The target is a cupin type-2 domain-containing protein from Jeotgalibaca.

Target sequence: MSEFVHQEDHFNPISDYSERAIAVYNDDLMAVKVRFNQLTDDRNMHQHMHQQLTYVVRGSFRFYKDDEEIVVKAGDSLLFEPHVRHGCIPLEVNSELFDIFTPMRDEFLDVTKSN

Starting antibody Fv, numbered sequentially along each chain: VH: EVQLVESGGGLVQPGGSLRLSCAASGFTSIGLGMHWVRQAPGKGLEWVASIRLVRGRTYYADSVKGRFTISADTSKNTAYLQMNSLRAEDTAVYYCAREGNIDPGGDNLQFEYWGQGTLVTVSS VL: DIQMTQSPSSLSASVGDRVTITCRASQSVYEALAWYQQKPGKAPKLLIYSADKLLSGVPSRFSGSRSGTDFTLTISSLQPEDFATYYCQQYADYSLTFGQGTKVEIK

Predicted complex (target, then binder):
């Protein structure tokens, strides 16, 4: 598990248009930040067993949930139940999300140094 | 070249114990998990156990809970399966397997990499 | 415990045939389903993940689909190297299960 408090973000690229920083976590919860440093049409639709709470920290997004879509902006929050298909595109450069997962997503932690 | 190599199989009497090893090589990272899948002669595949490498969480099929223990030594890129209280129905080829992180953002519990298997025979 | 039931248990087909194998889950596994091919004496080989996504390097004659709890693996035109046993596997949570297998034999 991480420290009680997280104060400095270390963003790592996860695609050509986005990067992730790990915030706090334990065995049951994980919080991460995702920043979109370029606009993209790639919705990156996916689904996972983890329930996801998303808070829009900055900017705006078009979010997709199954066949529905909605535009959200800083201050808005979204909930994705386990296995619900979802994706998003940023509507402004440097739009940022704060994602909380339960259970924690250990695949976001790199146990070894990979390039 | 990436490889998973199982070892430690053999003949053992009912009630006995064996420890299987799965050595990983050629990977650029230790991955997210190591898994054991077995196949009894002439039968289908059966998942046995998994370990999540980052925090050491373990998961077991009901058929082996309390008897088998999966562990890993990430410094050696090796996973282990300690098999105790072996029964005739545990006779199988034991494969180790590893996910390949092929579904970014999604779940990756599908096995892209497999070893060649090691035979465990439980017979008196 | 999620049971995966494959059908048929075996089938005979000729080169060039369209082959369909089904897998039914005892409860929803959403799209968390993989398909594997296994030849005698060899380890299984992953073909499809997330119900319908083809792994890189797998021939395009293989495809997968989902309808509710029913999943289908299709080989559009069977080739000699496709005679094998096929397994589905659900991974909707950390408690994994395989179907019992479908053997595809030469007619």
């Amino acid at each position: 598990m991480s420290e009680f408090v997280h104060q400095e973000d270390h963003f790592n690229p996860i695609s050509d248009y986005s990067e992730r920083a790990i915030a706090v976590y334990n065995d049951d919860l994980m919080a991460v930040k995702v920043r979109f440093n370029q606009l993209t049409d790639d919705r990156n639709m996916h689904q996972h067993m983890h329930q996801q709470l998303t808070y829009v920290v900055r900017g705006s997004f078009r979010f997709y949930k199954d066949d529905e879509e909605i535009v959200v902006k800083a201050g808005d929050s979204l909930l994705f139940e386990p296995h619900v298909r979802h994706g998003c595109i940023p509507l402004e450069v440097n739009s940022e999300l704060f994602d909380i997962f339960t259970p924690m997503r250990d695949e976001f932690l790199d146990v070894t140094k990979s390039n | 070249e990436v490889q998973l190599v199982e070892s430690g199989g053999g003949l053992v009497q009912p009630g006995g114990s064996l420890r299987l090893s799965c050595a990983a090589s050629g990977f650029t990272s230790i991955g997210l998990g190591m898994h054991w899948v077995r196949q009894a002669p002439g039968k289908g595949l059966e998942w046995v156990a998994s370990i999540r490498l980052v925090r050491g969480r373990t998961y077991y099929a009901d058929s082996v809970k309390g008897r088998f223990t999966i562990s890993a030594d990430t410094s050696k890129n090796t996973a282990y399966l300690q098999m105790n209280s072996l029964r005739a129905e545990d006779t199988a080829v034991y494969y180790c397997a590893r996910e390949g992180n092929i579904d970014p953002g999604g779940d990756n519990l599908q096995f892209e990499y497999w070893g060649q298997g090691t035979l465990v025979t439980v017979s008196s | 415990d999620i049971q995966m039931t494959q059908s048929p248990s075996s089938l005979s087909a000729s080169v060039g045939d369209r082959v369909t194998i089904t897998c039914r889950a005892s409860q929803s596994v959403y799209e968390a389903l993989a398909w594997y091919q296994q030849k005698p004496g060899k380890a299984p080989k992953l073909l499809i993940y997330s119900a319908d996504k083809l792994l890189s390097g797998v021939p395009s004659r293989f495809s997968g689909s989902r309808s509710g709890t029913d999943f289908t693996l299709t080989i559009s035109s069977l080739q000699p190297e496709d005679f094998a046993t096929y397994y589905c596997q659900q991974y909707a949570d950390y408690s994994l299960t395989f179907g019992q297998g479908t053997k595809v034999e030469i007619k």

All structures and outcomes here are computed, not measured.

Heavy Asp107 lies against target His48 and Met49 and hydrogen-bonds to the Met49 backbone, while heavy Leu109 grazes Met49. Would heavy p.Asp107Leu + p.Leu109Glu give a firmer grip than the template (the best design so far)?

Prediction: No, a far looser one. No reliable pose emerges. Leucine cannot supply aspartate's side-chain hydrogen bond, though the added glutamate may also matter.

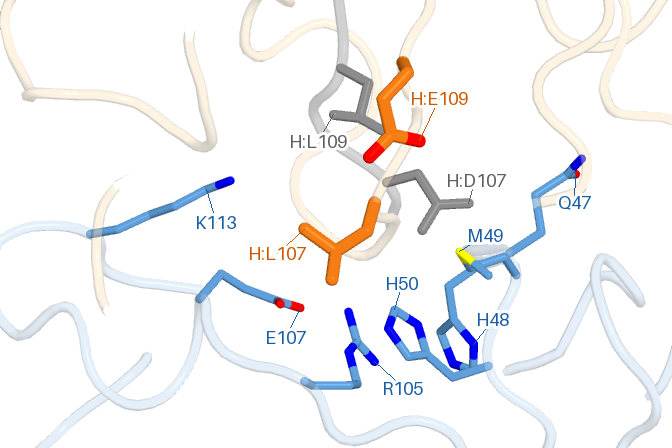
Heavy p.Asp107Leu + p.Leu109Glu near target His48 and Met49, with old side chains gray, new ones orange and target residues blue. The close-ups each come from a single predicted structure, whose polar contacts are dashed; some don't hold up in repeat predictions, and the text doesn't count them.

The backbone of heavy Gly106 hydrogen-bonds to target Arg105, and light Tyr30 rests on target His83. Is heavy p.Gly106Trp + light p.Tyr30Gln a stronger or weaker candidate?

Prediction: Much weaker, it seems. The binder's placement becomes uncertain. Tryptophan may crowd CDR-H3, and glutamine lacks a ring to lay against histidine.

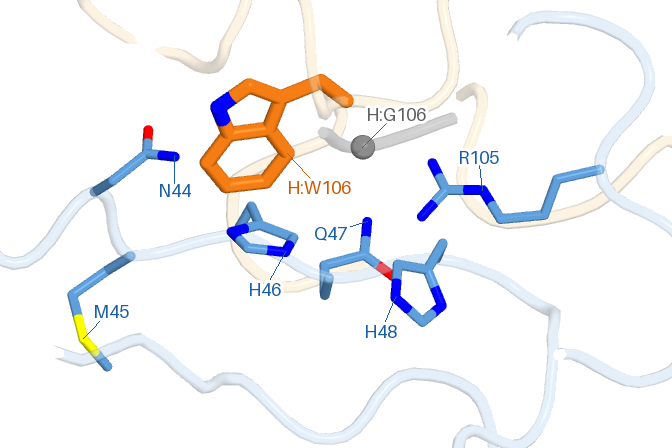
Heavy p.Gly106Trp near target His46 and Arg105.

Heavy Ser29 brushes target Thr112, while heavy Arg57 and light Ala92 hydrogen-bond to target Asp27 and His83, respectively. What affinity change is expected for heavy p.Ser29Arg + heavy p.Arg57Phe + light p.Ala92Thr?

Prediction: None to speak of. Heavy Arg29 stays peripheral, heavy Phe57 meets target Asp27, Met104 and Asp106, and light Thr92 adds packing on His83. These contacts may offset arginine's lost hydrogen bond.

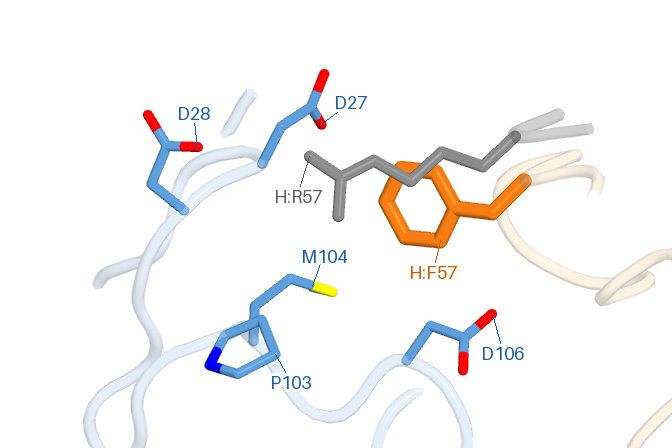
Heavy p.Arg57Phe near target Asp27, Met104 and Asp106.

Heavy Leu53 has no lasting target contact, light Tyr30 leans on target His83, and light Tyr94 on target Met49. True or false: heavy p.Leu53His + light p.Tyr30Ile + light p.Tyr94Ile weakens binding?

Prediction: True, and greatly. No dependable complex is modelled. Branched isoleucines may be poor replacements for flat rings, but no substitution is isolated.

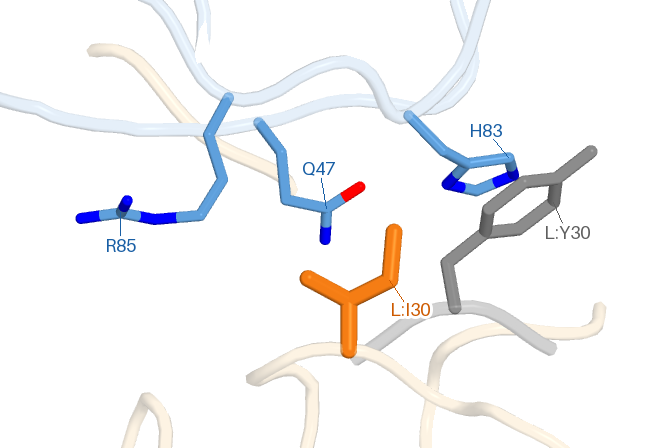
Light p.Tyr30Ile near target His83 and Arg85.

Light Ala92, in CDR-L3, holds target His83 through a backbone hydrogen bond. Would light p.Ala92Phe hurt binding?

Prediction: No, likely no real effect. The bond survives and the ring settles against His83. A backbone contact probably explains why this position tolerates different side chains.

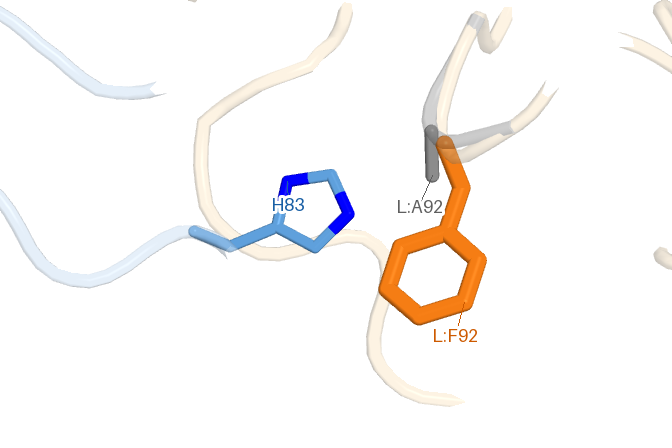
Light p.Ala92Phe beside target His83.

In CDR-H1, heavy Ile30 skims target Val111 and Thr112, and heavy Leu32 sits against target Glu107. Is heavy p.Ile30Leu + p.Leu32Lys harmful or helpful?

Prediction: Harmful. Lysine could in principle pair with glutamate, but the pose is too uncertain to show contacts or explain the decline.

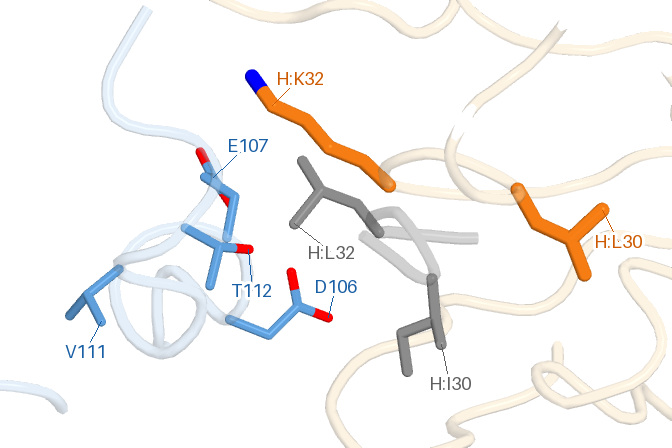
Heavy p.Ile30Leu + p.Leu32Lys near target Glu107, Val111 and Thr112.

Light Tyr91 only just reaches target Met49, while light Tyr94 presses against it. With light p.Tyr91Trp + p.Tyr94Lys, would the binder hold on more firmly?

Prediction: No, far less firmly. The mutant has no trustworthy pose. Methionine suits an aromatic partner, so losing Tyr94 is a plausible cause, as is crowding by tryptophan.

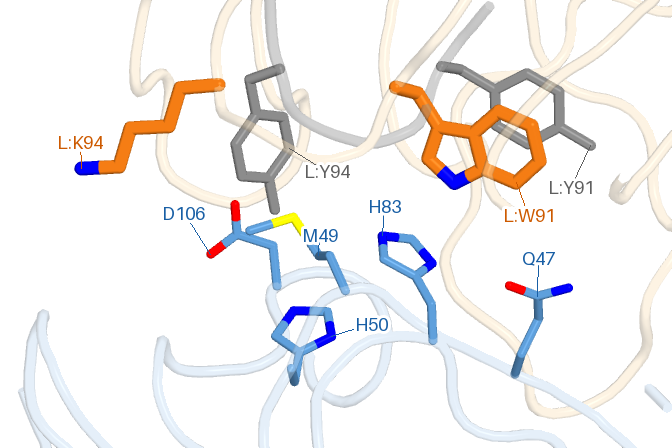
Light p.Tyr91Trp + p.Tyr94Lys near target Met49 and His50.

Heavy Ile30 sits at the rim, in faint contact with target Val111 and Thr112. Does heavy p.Ile30Lys make a stronger or weaker candidate?

Prediction: Stronger, it seems, and this mutant becomes the template. Lysine merely brushes Thr112, so the contacts do not explain the gain.

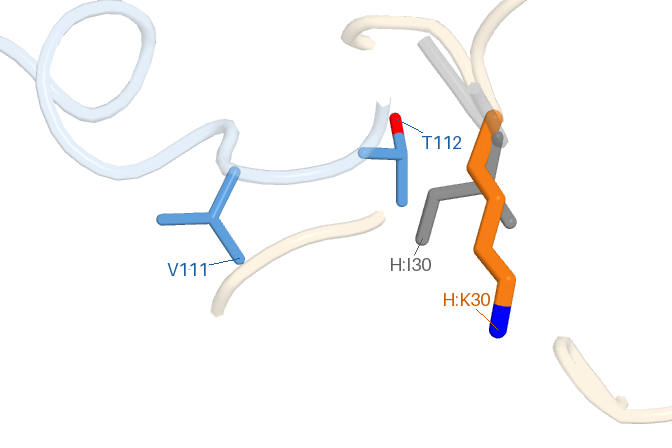
Heavy p.Ile30Lys near target Val111 and Thr112.

Heavy Ser29 grazes target Asp110 and Thr112, and light Tyr30 lies on target His83. How is affinity expected to change with heavy p.Ser29Thr + light p.Tyr30Phe?

Prediction: A decrease. Both positions keep their contacts, leaving the cause unclear. Tyrosine's hydroxyl may matter, or threonine may suit CDR-H1 less well.

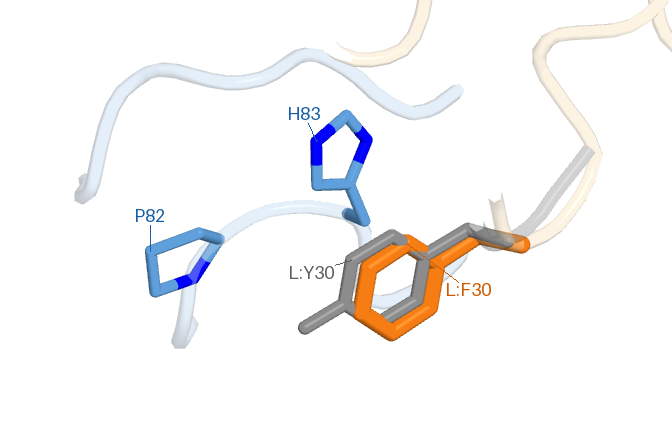
Light p.Tyr30Phe near target Pro82 and His83.

Heavy Gly31 and Pro104 only skim target Asp110 and His46, respectively, and light Ala92 bonds to target His83. True or false: heavy p.Gly31Ser + heavy p.Pro104Arg + light p.Ala92Phe makes a weaker binder?

Prediction: False, it becomes stronger, and all three substitutions enter the template. Heavy Arg104 forms a salt bridge with target Asp42, hydrogen-bonds to Tyr17 and Asn44, and lies along Ile14 and Ser15. Heavy Ser31 bonds to the target Glu107 backbone, while heavy Leu32 loses its packing there. Light Phe92 again meets His83. Since it was neutral alone, the heavy chain's new polar contacts probably account for the gain.

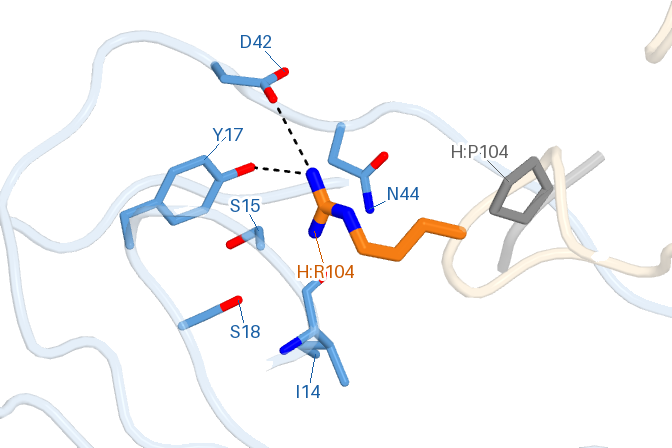
Heavy p.Pro104Arg near target Ser15, Tyr17, Asp42 and Asn44.

The heavy Gly105 backbone bonds to target Arg105, and light Lys53 to the target Met45 backbone. Would heavy p.Gly105Lys + light p.Lys53Thr hurt binding?

Prediction: Yes, badly. Heavy Lys105 engages target Asn44 and His46, but both original bonds disappear. The pose shifts, and heavy Arg104 loses target Ser15 and Tyr17. The lysine may displace CDR-H3, though threonine's shorter reach could contribute.

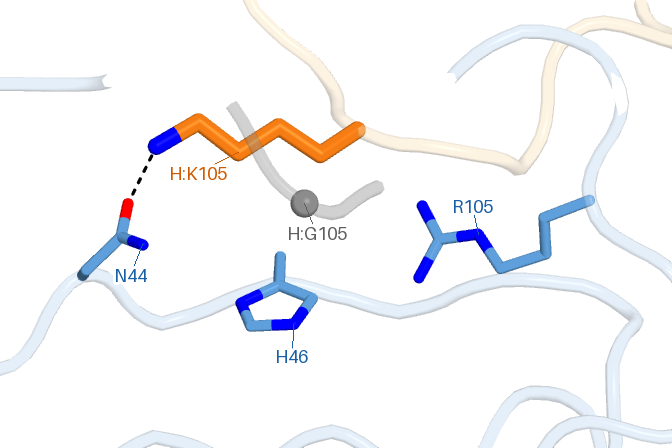
Heavy p.Gly105Lys near target Asn44, His46 and Arg105.

Heavy Gln110 makes no consistent target contact, and light Glu31 rests against target Arg85. Is heavy p.Gln110Phe + light p.Glu31Asp helpful or harmful?

Prediction: Helpful, and both join the template. Light Asp31 restores a salt bridge to Arg85 that glutamate made in the starting design. The shorter acid may position its charge better, although heavy Phe110, still without steady contact, could help indirectly.

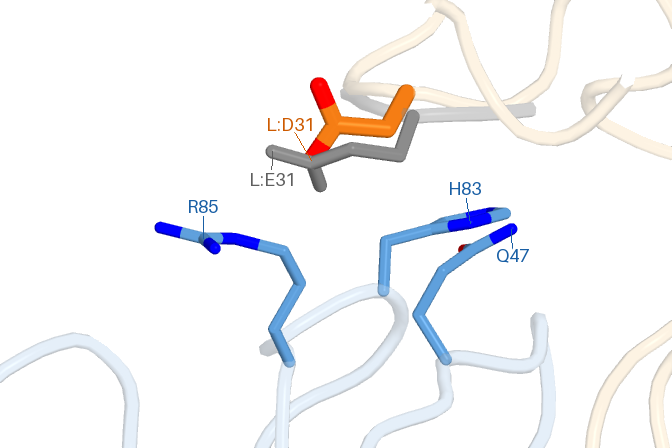
Light p.Glu31Asp near target His83 and Arg85.

Heavy Arg52 forms a salt bridge with target Asp106, and light Tyr94 covers target Met49. Would heavy p.Arg52Ile + light p.Tyr94Pro tighten the hold?

Prediction: No, it loosens sharply. No credible pose remains. Isoleucine cannot pair with the acid, and proline removes a ring while constraining the backbone, so either could be responsible.

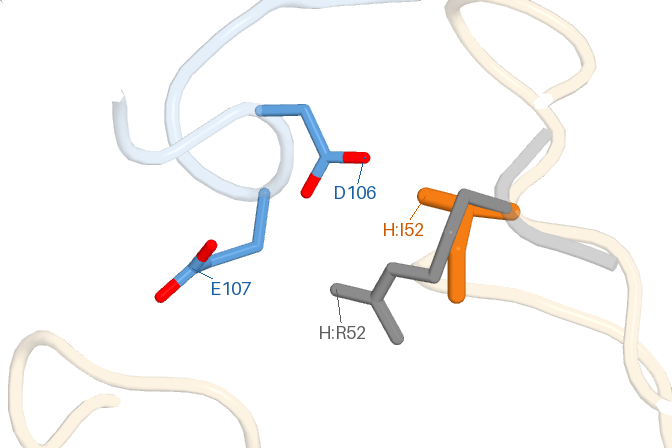
Heavy p.Arg52Ile, overlaid on the template's pose, near target Asp106 and Glu107.

Heavy Gly106 bonds to target Arg105 through its backbone. Is heavy p.Gly106Tyr a stronger or weaker candidate?

Prediction: Far weaker, it seems. Tyrosine lies against target His46 and Arg105, but the backbone bond is lost, and heavy Arg104 lets go of target Ser15 and Tyr17. As with the tryptophan mutant, bulk here probably distorts the loop.

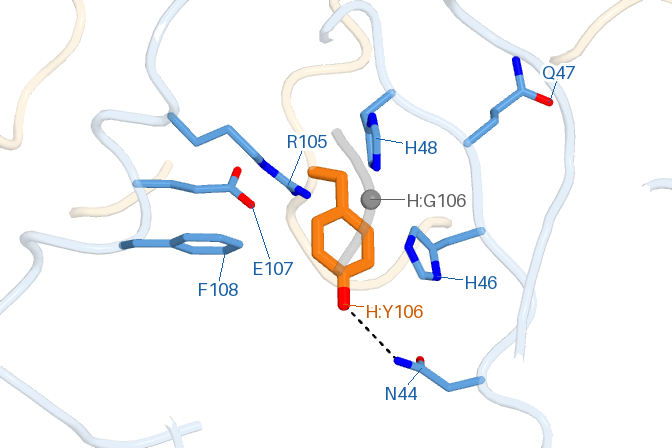
Heavy p.Gly106Tyr near target His46 and Arg105.

The best design combines heavy p.Ile30Lys + p.Gly31Ser + p.Pro104Arg + p.Gln110Phe with light p.Glu31Asp + p.Ala92Phe. It is predicted to bind far better than the starting design, with a confidently modelled interface.

Final sequence: VH: EVQLVESGGGLVQPGGSLRLSCAASGFTSKSLGMHWVRQAPGKGLEWVASIRLVRGRTYYADSVKGRFTISADTSKNTAYLQMNSLRAEDTAVYYCAREGNIDRGGDNLFFEYWGQGTLVTVSS VL: DIQMTQSPSSLSASVGDRVTITCRASQSVYDALAWYQQKPGKAPKLLIYSADKLLSGVPSRFSGSRSGTDFTLTISSLQPEDFATYYCQQYFDYSLTFGQGTKVEIK

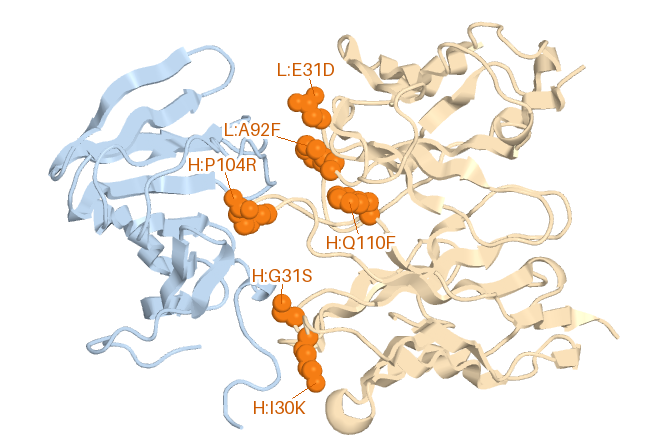
The final complex, with the target pale blue, the binder pale orange and substituted side chains as orange spheres.

Against this target, the predictions favor matched charges: heavy Arg52, Arg55 and Arg104 facing target Asp106, Asp27 and Asp42, respectively, and light Asp31 facing target Arg85. They favor glycines at heavy 105 and 106 for backbone bonds to target Arg105, with heavy Asp107 bonding to the target Met49 backbone. Tyrosines at light 30 and 94 suit target His83 and Met49, while lysine and serine are favored at heavy 30 and 31. Light 92, and apparently heavy 57, allow more variety.

The predictions argue against enlarging those glycines or replacing those tyrosines, heavy Arg52 or heavy Asp107, although only heavy Gly106 among these is tested alone.